Student: Which surface of the Listeria minor capsid protein does this 91-residue minibinder cover?

Target: MRINMHATMGSSLSKKLDIALYEKAVGVTTERQVLASSSKTARYAPRKTSALANSFPASVHKVDATTWAYGSDREYAEIQEHTNRNKKGFVRKTIQEDTPVFKANLKSAVKRAAK

Starting binder: QYTLEELLARDDVAIAKFTFFDELPRYAVLYEEDGRWVVDVFDPSEDGSGYLLVASFTLPDDFEEKTGYSPAEFFILAAFFTPEELEEIMR

The predicted pose of the binder on its target:
């Protein structure tokens, strides 16, 4: 399973509004969030082998200027996510906890970009 | 008033899209109508065949004074925040 946090901005109005600073702010916020979320997912992952836990931070990569992704394509990660009674939903738990943090950080970053 | 396809064909709009966890993206579109900024929010339809307008915000002339957000800031957030969260900003 792969999890991606992605923000892309387009503009045909750039001469009326300067949105380039906002695109950069979104990119930085997304990078920080993906790094933090990948580490939290690793902490919540079942500990039967460290290979699964380590795969989440190792999978962090940049897709484009405003897009970062993390996720494990390991078949074992999907089986553990759906079948491990004590740890099931550990990726979704990370998502649930970090979505409001990301929204708060994005709002703050957007406000700071104009200053 | 406008479909997403109509807005995407214009050269006088700004477009932001956000994809979260490999879901189909949400679009926010910023444009001028009758001298005011408008932000339209489009979500994918249930079957993924198209996009539906789920919110439309006409920003008053004193929007930034009242809310503390510029039209550009509000537009950027509109692609990710829920319509309810956006309405709270406008309040």
């Amino acid at each position: 399973m792969r999890i991606n946090m992605h923000a892309t901005m387009g503009s045909s109005l750039s001469k009326k509004l300067d949105i380039a600073l906002y695109e950069k702010a979104v990119g930085v916020t997304t990078e920080r969030q993906v790094l933090a979320s990948s580490s939290k997912t690793a902490r919540y992952a079942p500990r039967k082998t460290s290979a699964l836990a380590n795969s989440f931070p190792a999978s962090v990569h940049k897709v484009d200027a405003t897009t970062w992704a993390y996720g494990s394509d390991r078949e074992y990660a999907e089986i553990q996510e759906h079948t491990n009674r004590n740890k099931k939903g550990f990726v979704r738990k990370t998502i649930q906890e970090d979505t409001p943090v990301f929204k708060a950080n994005l709002k703050s970053a957007v406000k700071r970009a104009a200053k | 008033q406008y479909t997403l396809e109509e807005l995407l064909a214009r050269d006088d709009v700004a477009i932001a899209k956000f994809t979260f966890f490999d879901e189909l993206p949400r679009y926010a579109v910023l444009y001028e109508e009758d001298g005011r900024w408008v932000v339209d929010v489009f979500d994918p339809s249930e079957d993924g065949s198209g996009y539906l307008l789920v919110a439309s915000f006409t920003l008053p002339d004193d929007f930034e004074e009242k809310t503390g957000y510029s039209p550009a800031e509000f537009f950027i957030l509109a692609a990710f925040f829920t319509p309810e969260e956006l309405e709270e900003i406008m309040r």

Tutor: It lies along the target's N-terminal strand and neighbouring helices, covering hydrophobic residues such as I3, Y22, F102 and L106, with lysines nearby. Every structure and binding outcome here comes from computation, not experiment.

Student: Is the F18->V variant predicted to be a weaker or stronger partner?

Tutor: Apparently neither. In the binder's first strand, F18 only grazes target V26, while valine meets target M5. That brings no net gain, so the starting design remains the running best.

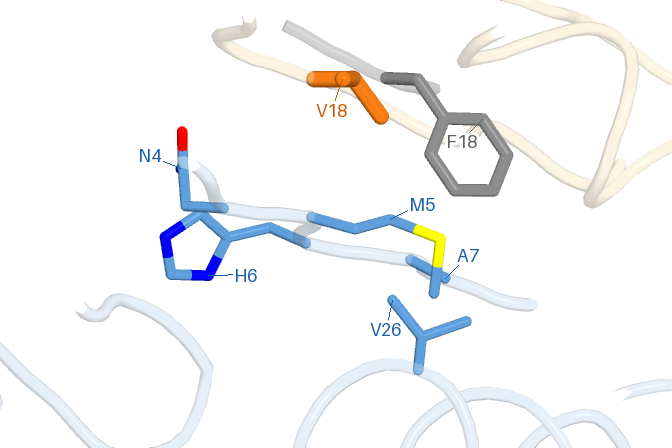
F18->V near target M5 and V26, with the old side chain gray, the new one orange and target residues blue. The close-ups each come from a single predicted structure, whose polar contacts are dashed; the text counts only contacts that most of the models share.

Student: How does F18->A change binding?

Tutor: It boosts predicted binding and becomes the running best. Alanine also meets target M5, but now binder A16 joins it and binder T19 hydrogen-bonds to target N4. The small side chain probably lets the strands settle together.

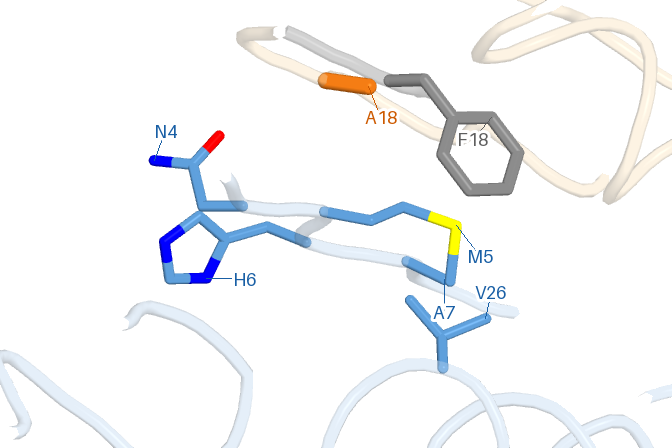
F18->A beside target N4, M5 and V26.

Student: Should I prioritize V13->D?

Tutor: No, predicted binding falls. This loop position keeps its backbone hydrogen bond to target G10, but binder D11 loses its bonds to target S11 and S12. Another acid beside binder D11 and D12 may unsettle the loop.

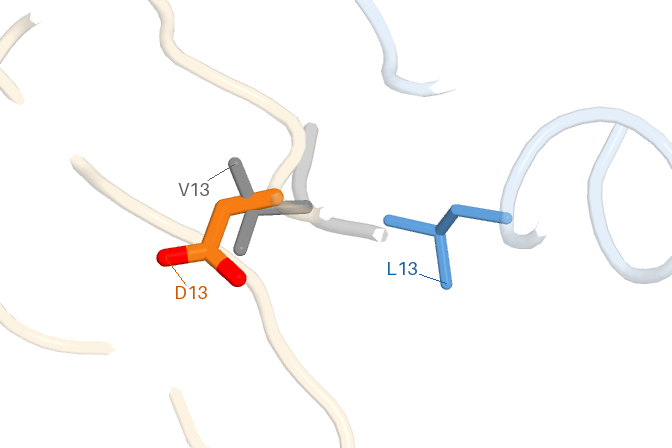
V13->D near target L13.

Student: Which describes K17->M/E73->Q/I76->V: stronger than the running best, or weaker?

Tutor: Much weaker in the model, and the binder shifts. Strand position 17 loses its backbone pairing with target H6. In the third helix, Q73 leaves target Y22 and V110 for A114, while V76 retains Y22 but loses M5 and V110. No single substitution can take the blame.

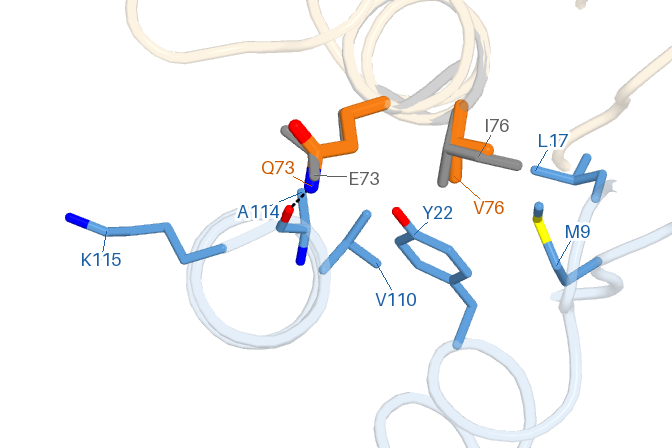
E73->Q/I76->V near target Y22, V110 and A114, with the old binder laid onto the new pose.

Student: Does I76->E alone make a weaker or stronger partner?

Tutor: Far weaker, the prediction suggests. Isoleucine touches target M5, Y22 and V110; glutamate keeps only Y22. Putting a charge in this hydrophobic patch is probably costly.

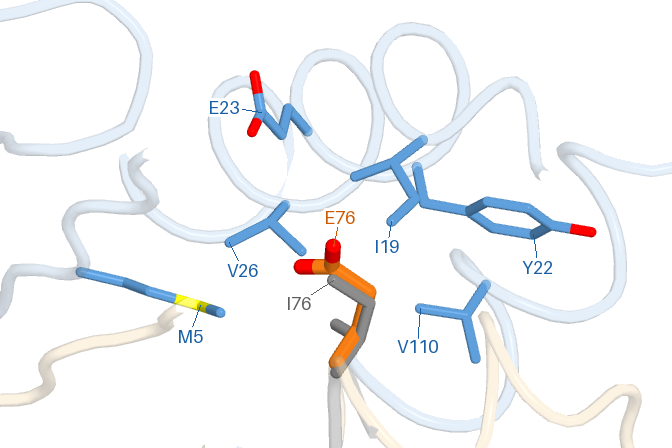
I76->E among target M5, Y22 and V110.

Student: Briefly, what does E73->K do?

Tutor: It sharply erodes predicted binding, and the binder sits differently. Glutamate hydrogen-bonds to target Y22 and lies against V110, whereas lysine turns to A114, as glutamine does. The acid may help position this helix beside a lysine-rich stretch of the target.

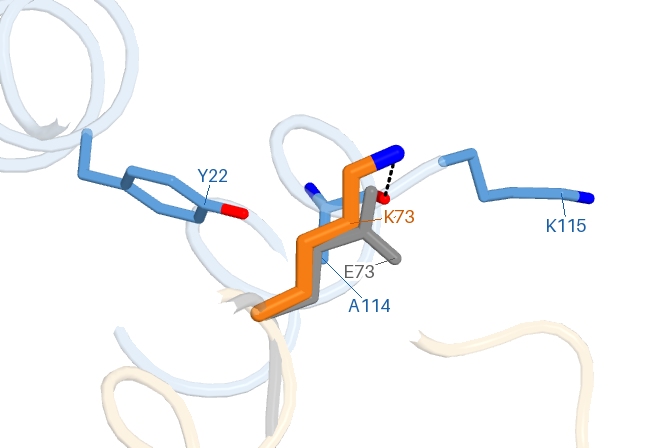
E73->K near target Y22, A114 and K115, with the old binder laid onto the new pose.

Student: Is I15->Y worth prioritizing?

Tutor: Not particularly; expected binding is about unchanged, so I15 stays. Tyrosine preserves the backbone hydrogen bond with target T8 and adds side-chain contact there. The backbone pairing seems to be what matters at this strand position.

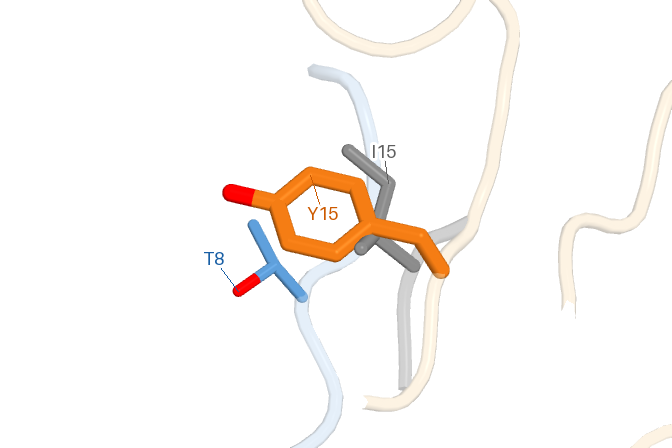
I15->Y beside target T8.

Student: Is A18->T/T19->Y/L77->V stronger or weaker than the running best?

Tutor: Much weaker, as modelled. Binder T18 loses target M5, and Y19 rests against target R2 and N4 without threonine's hydrogen bonds to N4. The shorter V77 no longer reaches target L106 and K107. Both strand and helix lose contacts, so the cause cannot be isolated.

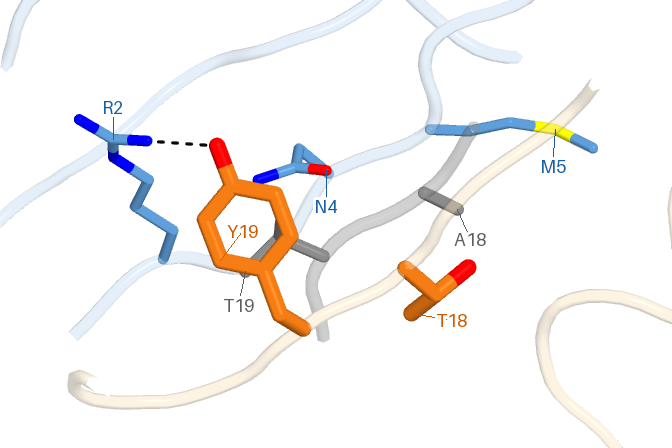
A18->T/T19->Y beside target R2, N4 and M5.

Student: Is the I89->E variant a weaker or stronger partner?

Tutor: Neither, by prediction, so it is not kept. In the binder's fourth helix, isoleucine only brushes target K107, while glutamate forms a salt bridge with it. Hydrogen bonds to target K111 and Y22 disappear elsewhere, perhaps cancelling the benefit.

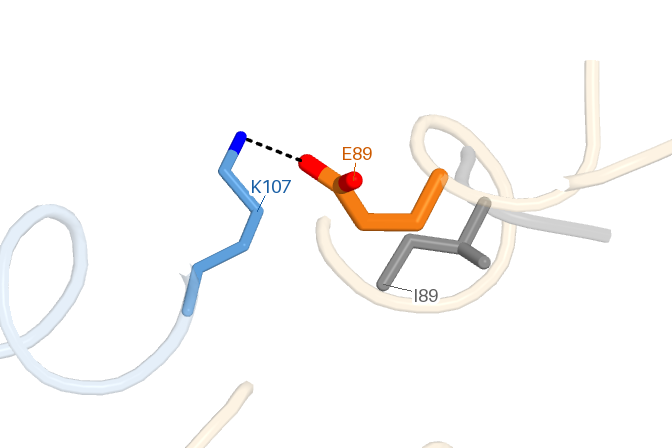
I89->E beside target K107.

Student: How does D12->N/I76->L/F81->Y affect binding?

Tutor: It erodes modelled binding. Loop position 12 stays marginal, L76 loses target M5 and V110, and Y81 keeps target K107 but loses K103. Binder D11 also lets go of target S11 and S12. Any of these substitutions could contribute.

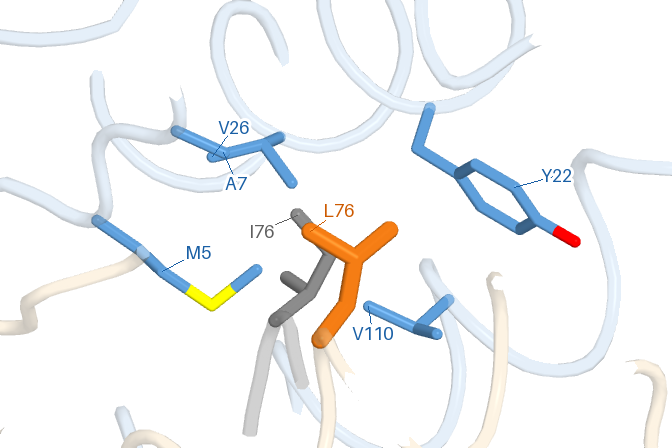
I76->L among target M5, Y22 and V110.

Student: Should A14->Y be a priority?

Tutor: There is no particular reason; computed binding holds level, and A14 stays. This strand alanine touches target M9. Tyrosine additionally reaches L13, L17 and I19 and hydrogen-bonds to the target backbone, but binder W37 loses L13. The ring may partly be replacing existing contact.

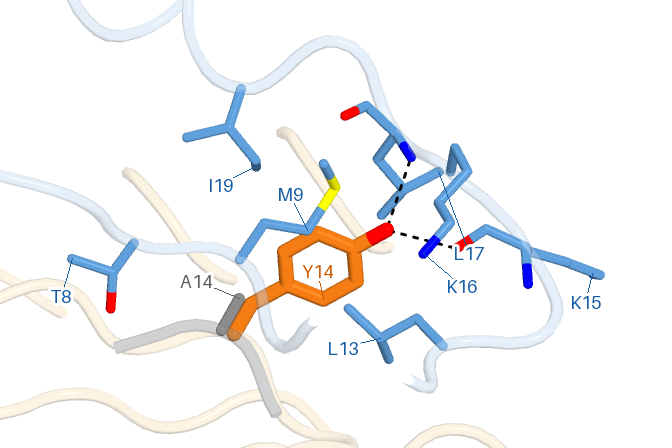
A14->Y among target M9, L13, L17 and I19.

Student: Which fits A72->L, a stronger binder or a weaker one?

Tutor: A stronger one in the prediction, and it becomes the running best. Alanine in the third helix touches only target Y22; leucine reaches I19 too, plausibly burying more hydrophobic surface. Binder I76 loses target M5 and V110 here as well, so those losses alone need not hurt.

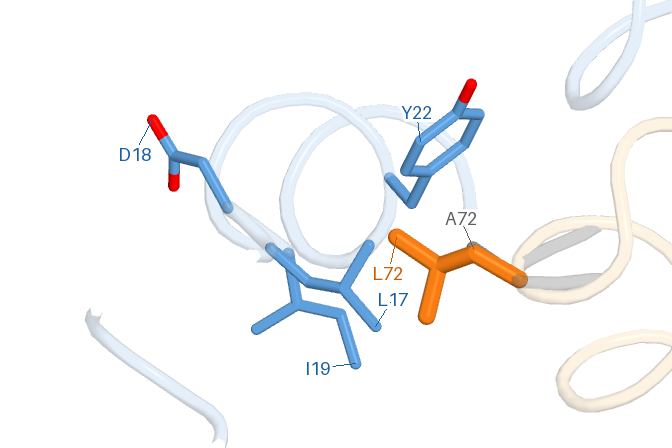
A72->L beside target I19 and Y22.

Student: Does E32->Y give a weaker or stronger partner?

Tutor: Apparently neither in the model, so E32 stays. Glutamate in the binder's second strand forms a salt bridge with target K16, while tyrosine makes no lasting contact. That charge pair seems dispensable.

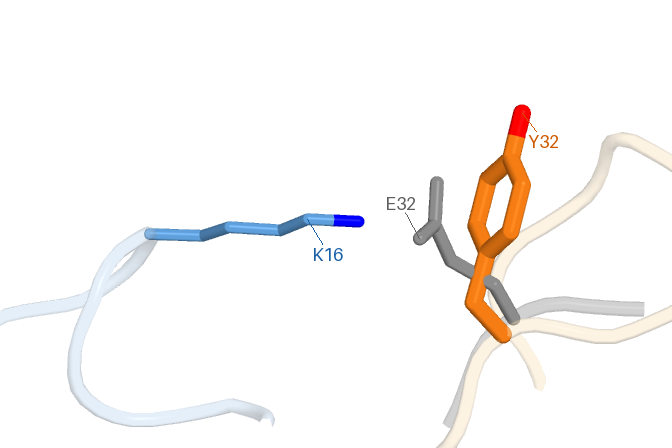
E32->Y near target K16.

Student: In short, what does L77->D do to binding?

Tutor: It severely erodes predicted binding. Leucine lies against target L106 and K107, but with aspartate no reliable pose emerges, so there are no new contacts to interpret. A short, charged side chain probably suits that surface poorly, despite the nearby lysine.

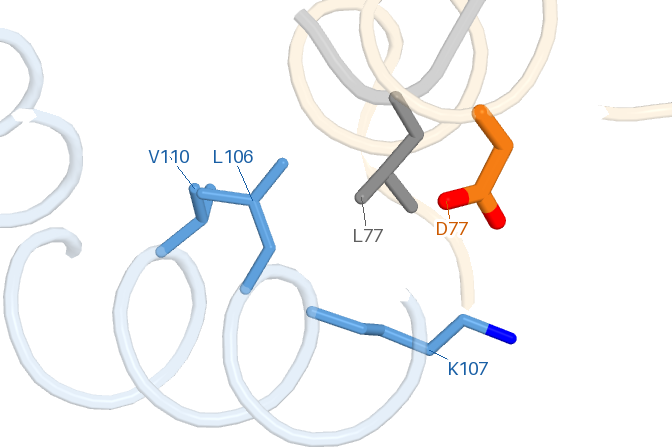
L77->D near target L106, K107 and V110.

Student: Should I prioritize A18->L?

Tutor: No, expected binding drops steeply. Leucine still touches target M5, but binder A16 loses that contact and binder T19 loses hydrogen bonds to target N4. These are the contacts that arrive with alanine, suggesting that extra bulk disturbs the fit between the strands.

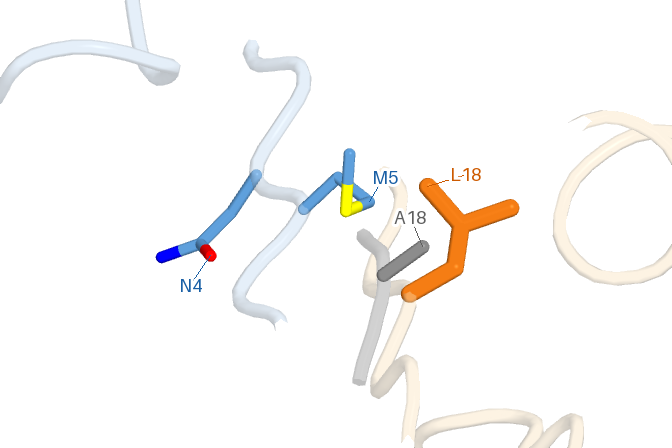
A18->L beside target N4 and M5.

Student: Is I15->V/F20->L/F81->L stronger or weaker than the running best?

Tutor: Stronger, as computed, and all three substitutions carry forward. Binder V15 retains its pairing with target T8. Strand residue L20 keeps target I3 and F102 but drops T99, while loop residue L81 keeps K103 but drops K107. Binder F21 gains target D98, and binder D22 gains target I95. This candidate alone cannot tell us which substitution helps.

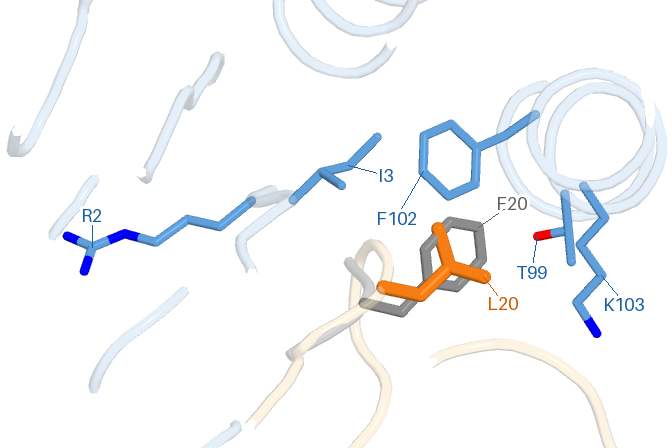
F20->L among target I3, T99 and F102.

Student: Does the reversal L20->F make a weaker or stronger partner?

Tutor: Weaker, the model indicates, so L20 stays. Phenylalanine regains target T99, but the new contacts of binder F21 and D22 vanish. This isolates a benefit of leucine, whose smaller size may let the following loop settle against the target.

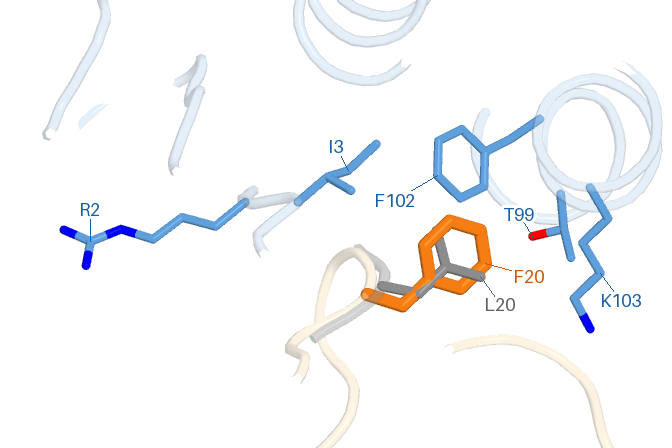
L20->F among target I3, T99 and F102.

Student: Which design comes out best overall?

Tutor: The one carrying I15->V/F18->A/F20->L/A72->L/F81->L. It is predicted to bind far better than the start, with a confidently modelled interface.

Its sequence is: QYTLEELLARDDVAVAKATLFDELPRYAVLYEEDGRWVVDVFDPSEDGSGYLLVASFTLPDDFEEKTGYSPLEFFILAAFLTPEELEEIMR

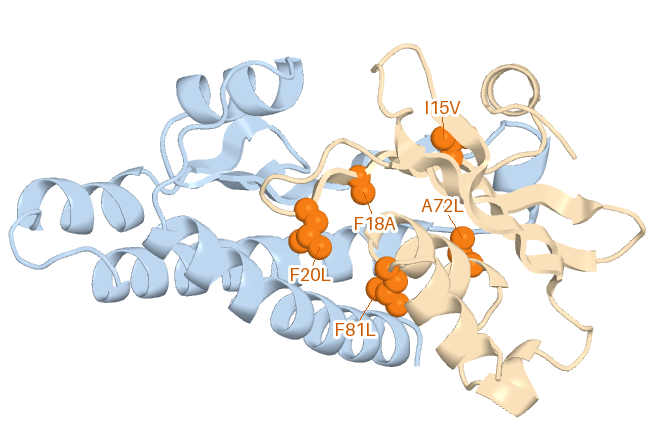
The final complex, with the target pale blue, the binder pale orange and side chains that differ from the start as orange spheres.

Student: What does this target want from a binder?

Tutor: The predictions favor backbone pairing along the target's N-terminal strand, through binder V13, V15, K17, T19 and F21, with D11 holding target S11 and S12. They favor alanine at binder position 18 against target M5, and leucine over phenylalanine at 20 against target I3 and F102.

On the binder's third helix, they favor hydrophobic L72 and I76 around target Y22, L77 against target L106, and an acidic E73 beside Y22. Binder F80 spans the target's strand and helices, though no candidate tests it.

Tyrosine at binder position 14 or 15 adds contact without predicted gain, and salt bridges from 32 or 89 seem to matter little. The predictions argue against leucine at 18, lysine at 73, and acids at 13, 76 or 77.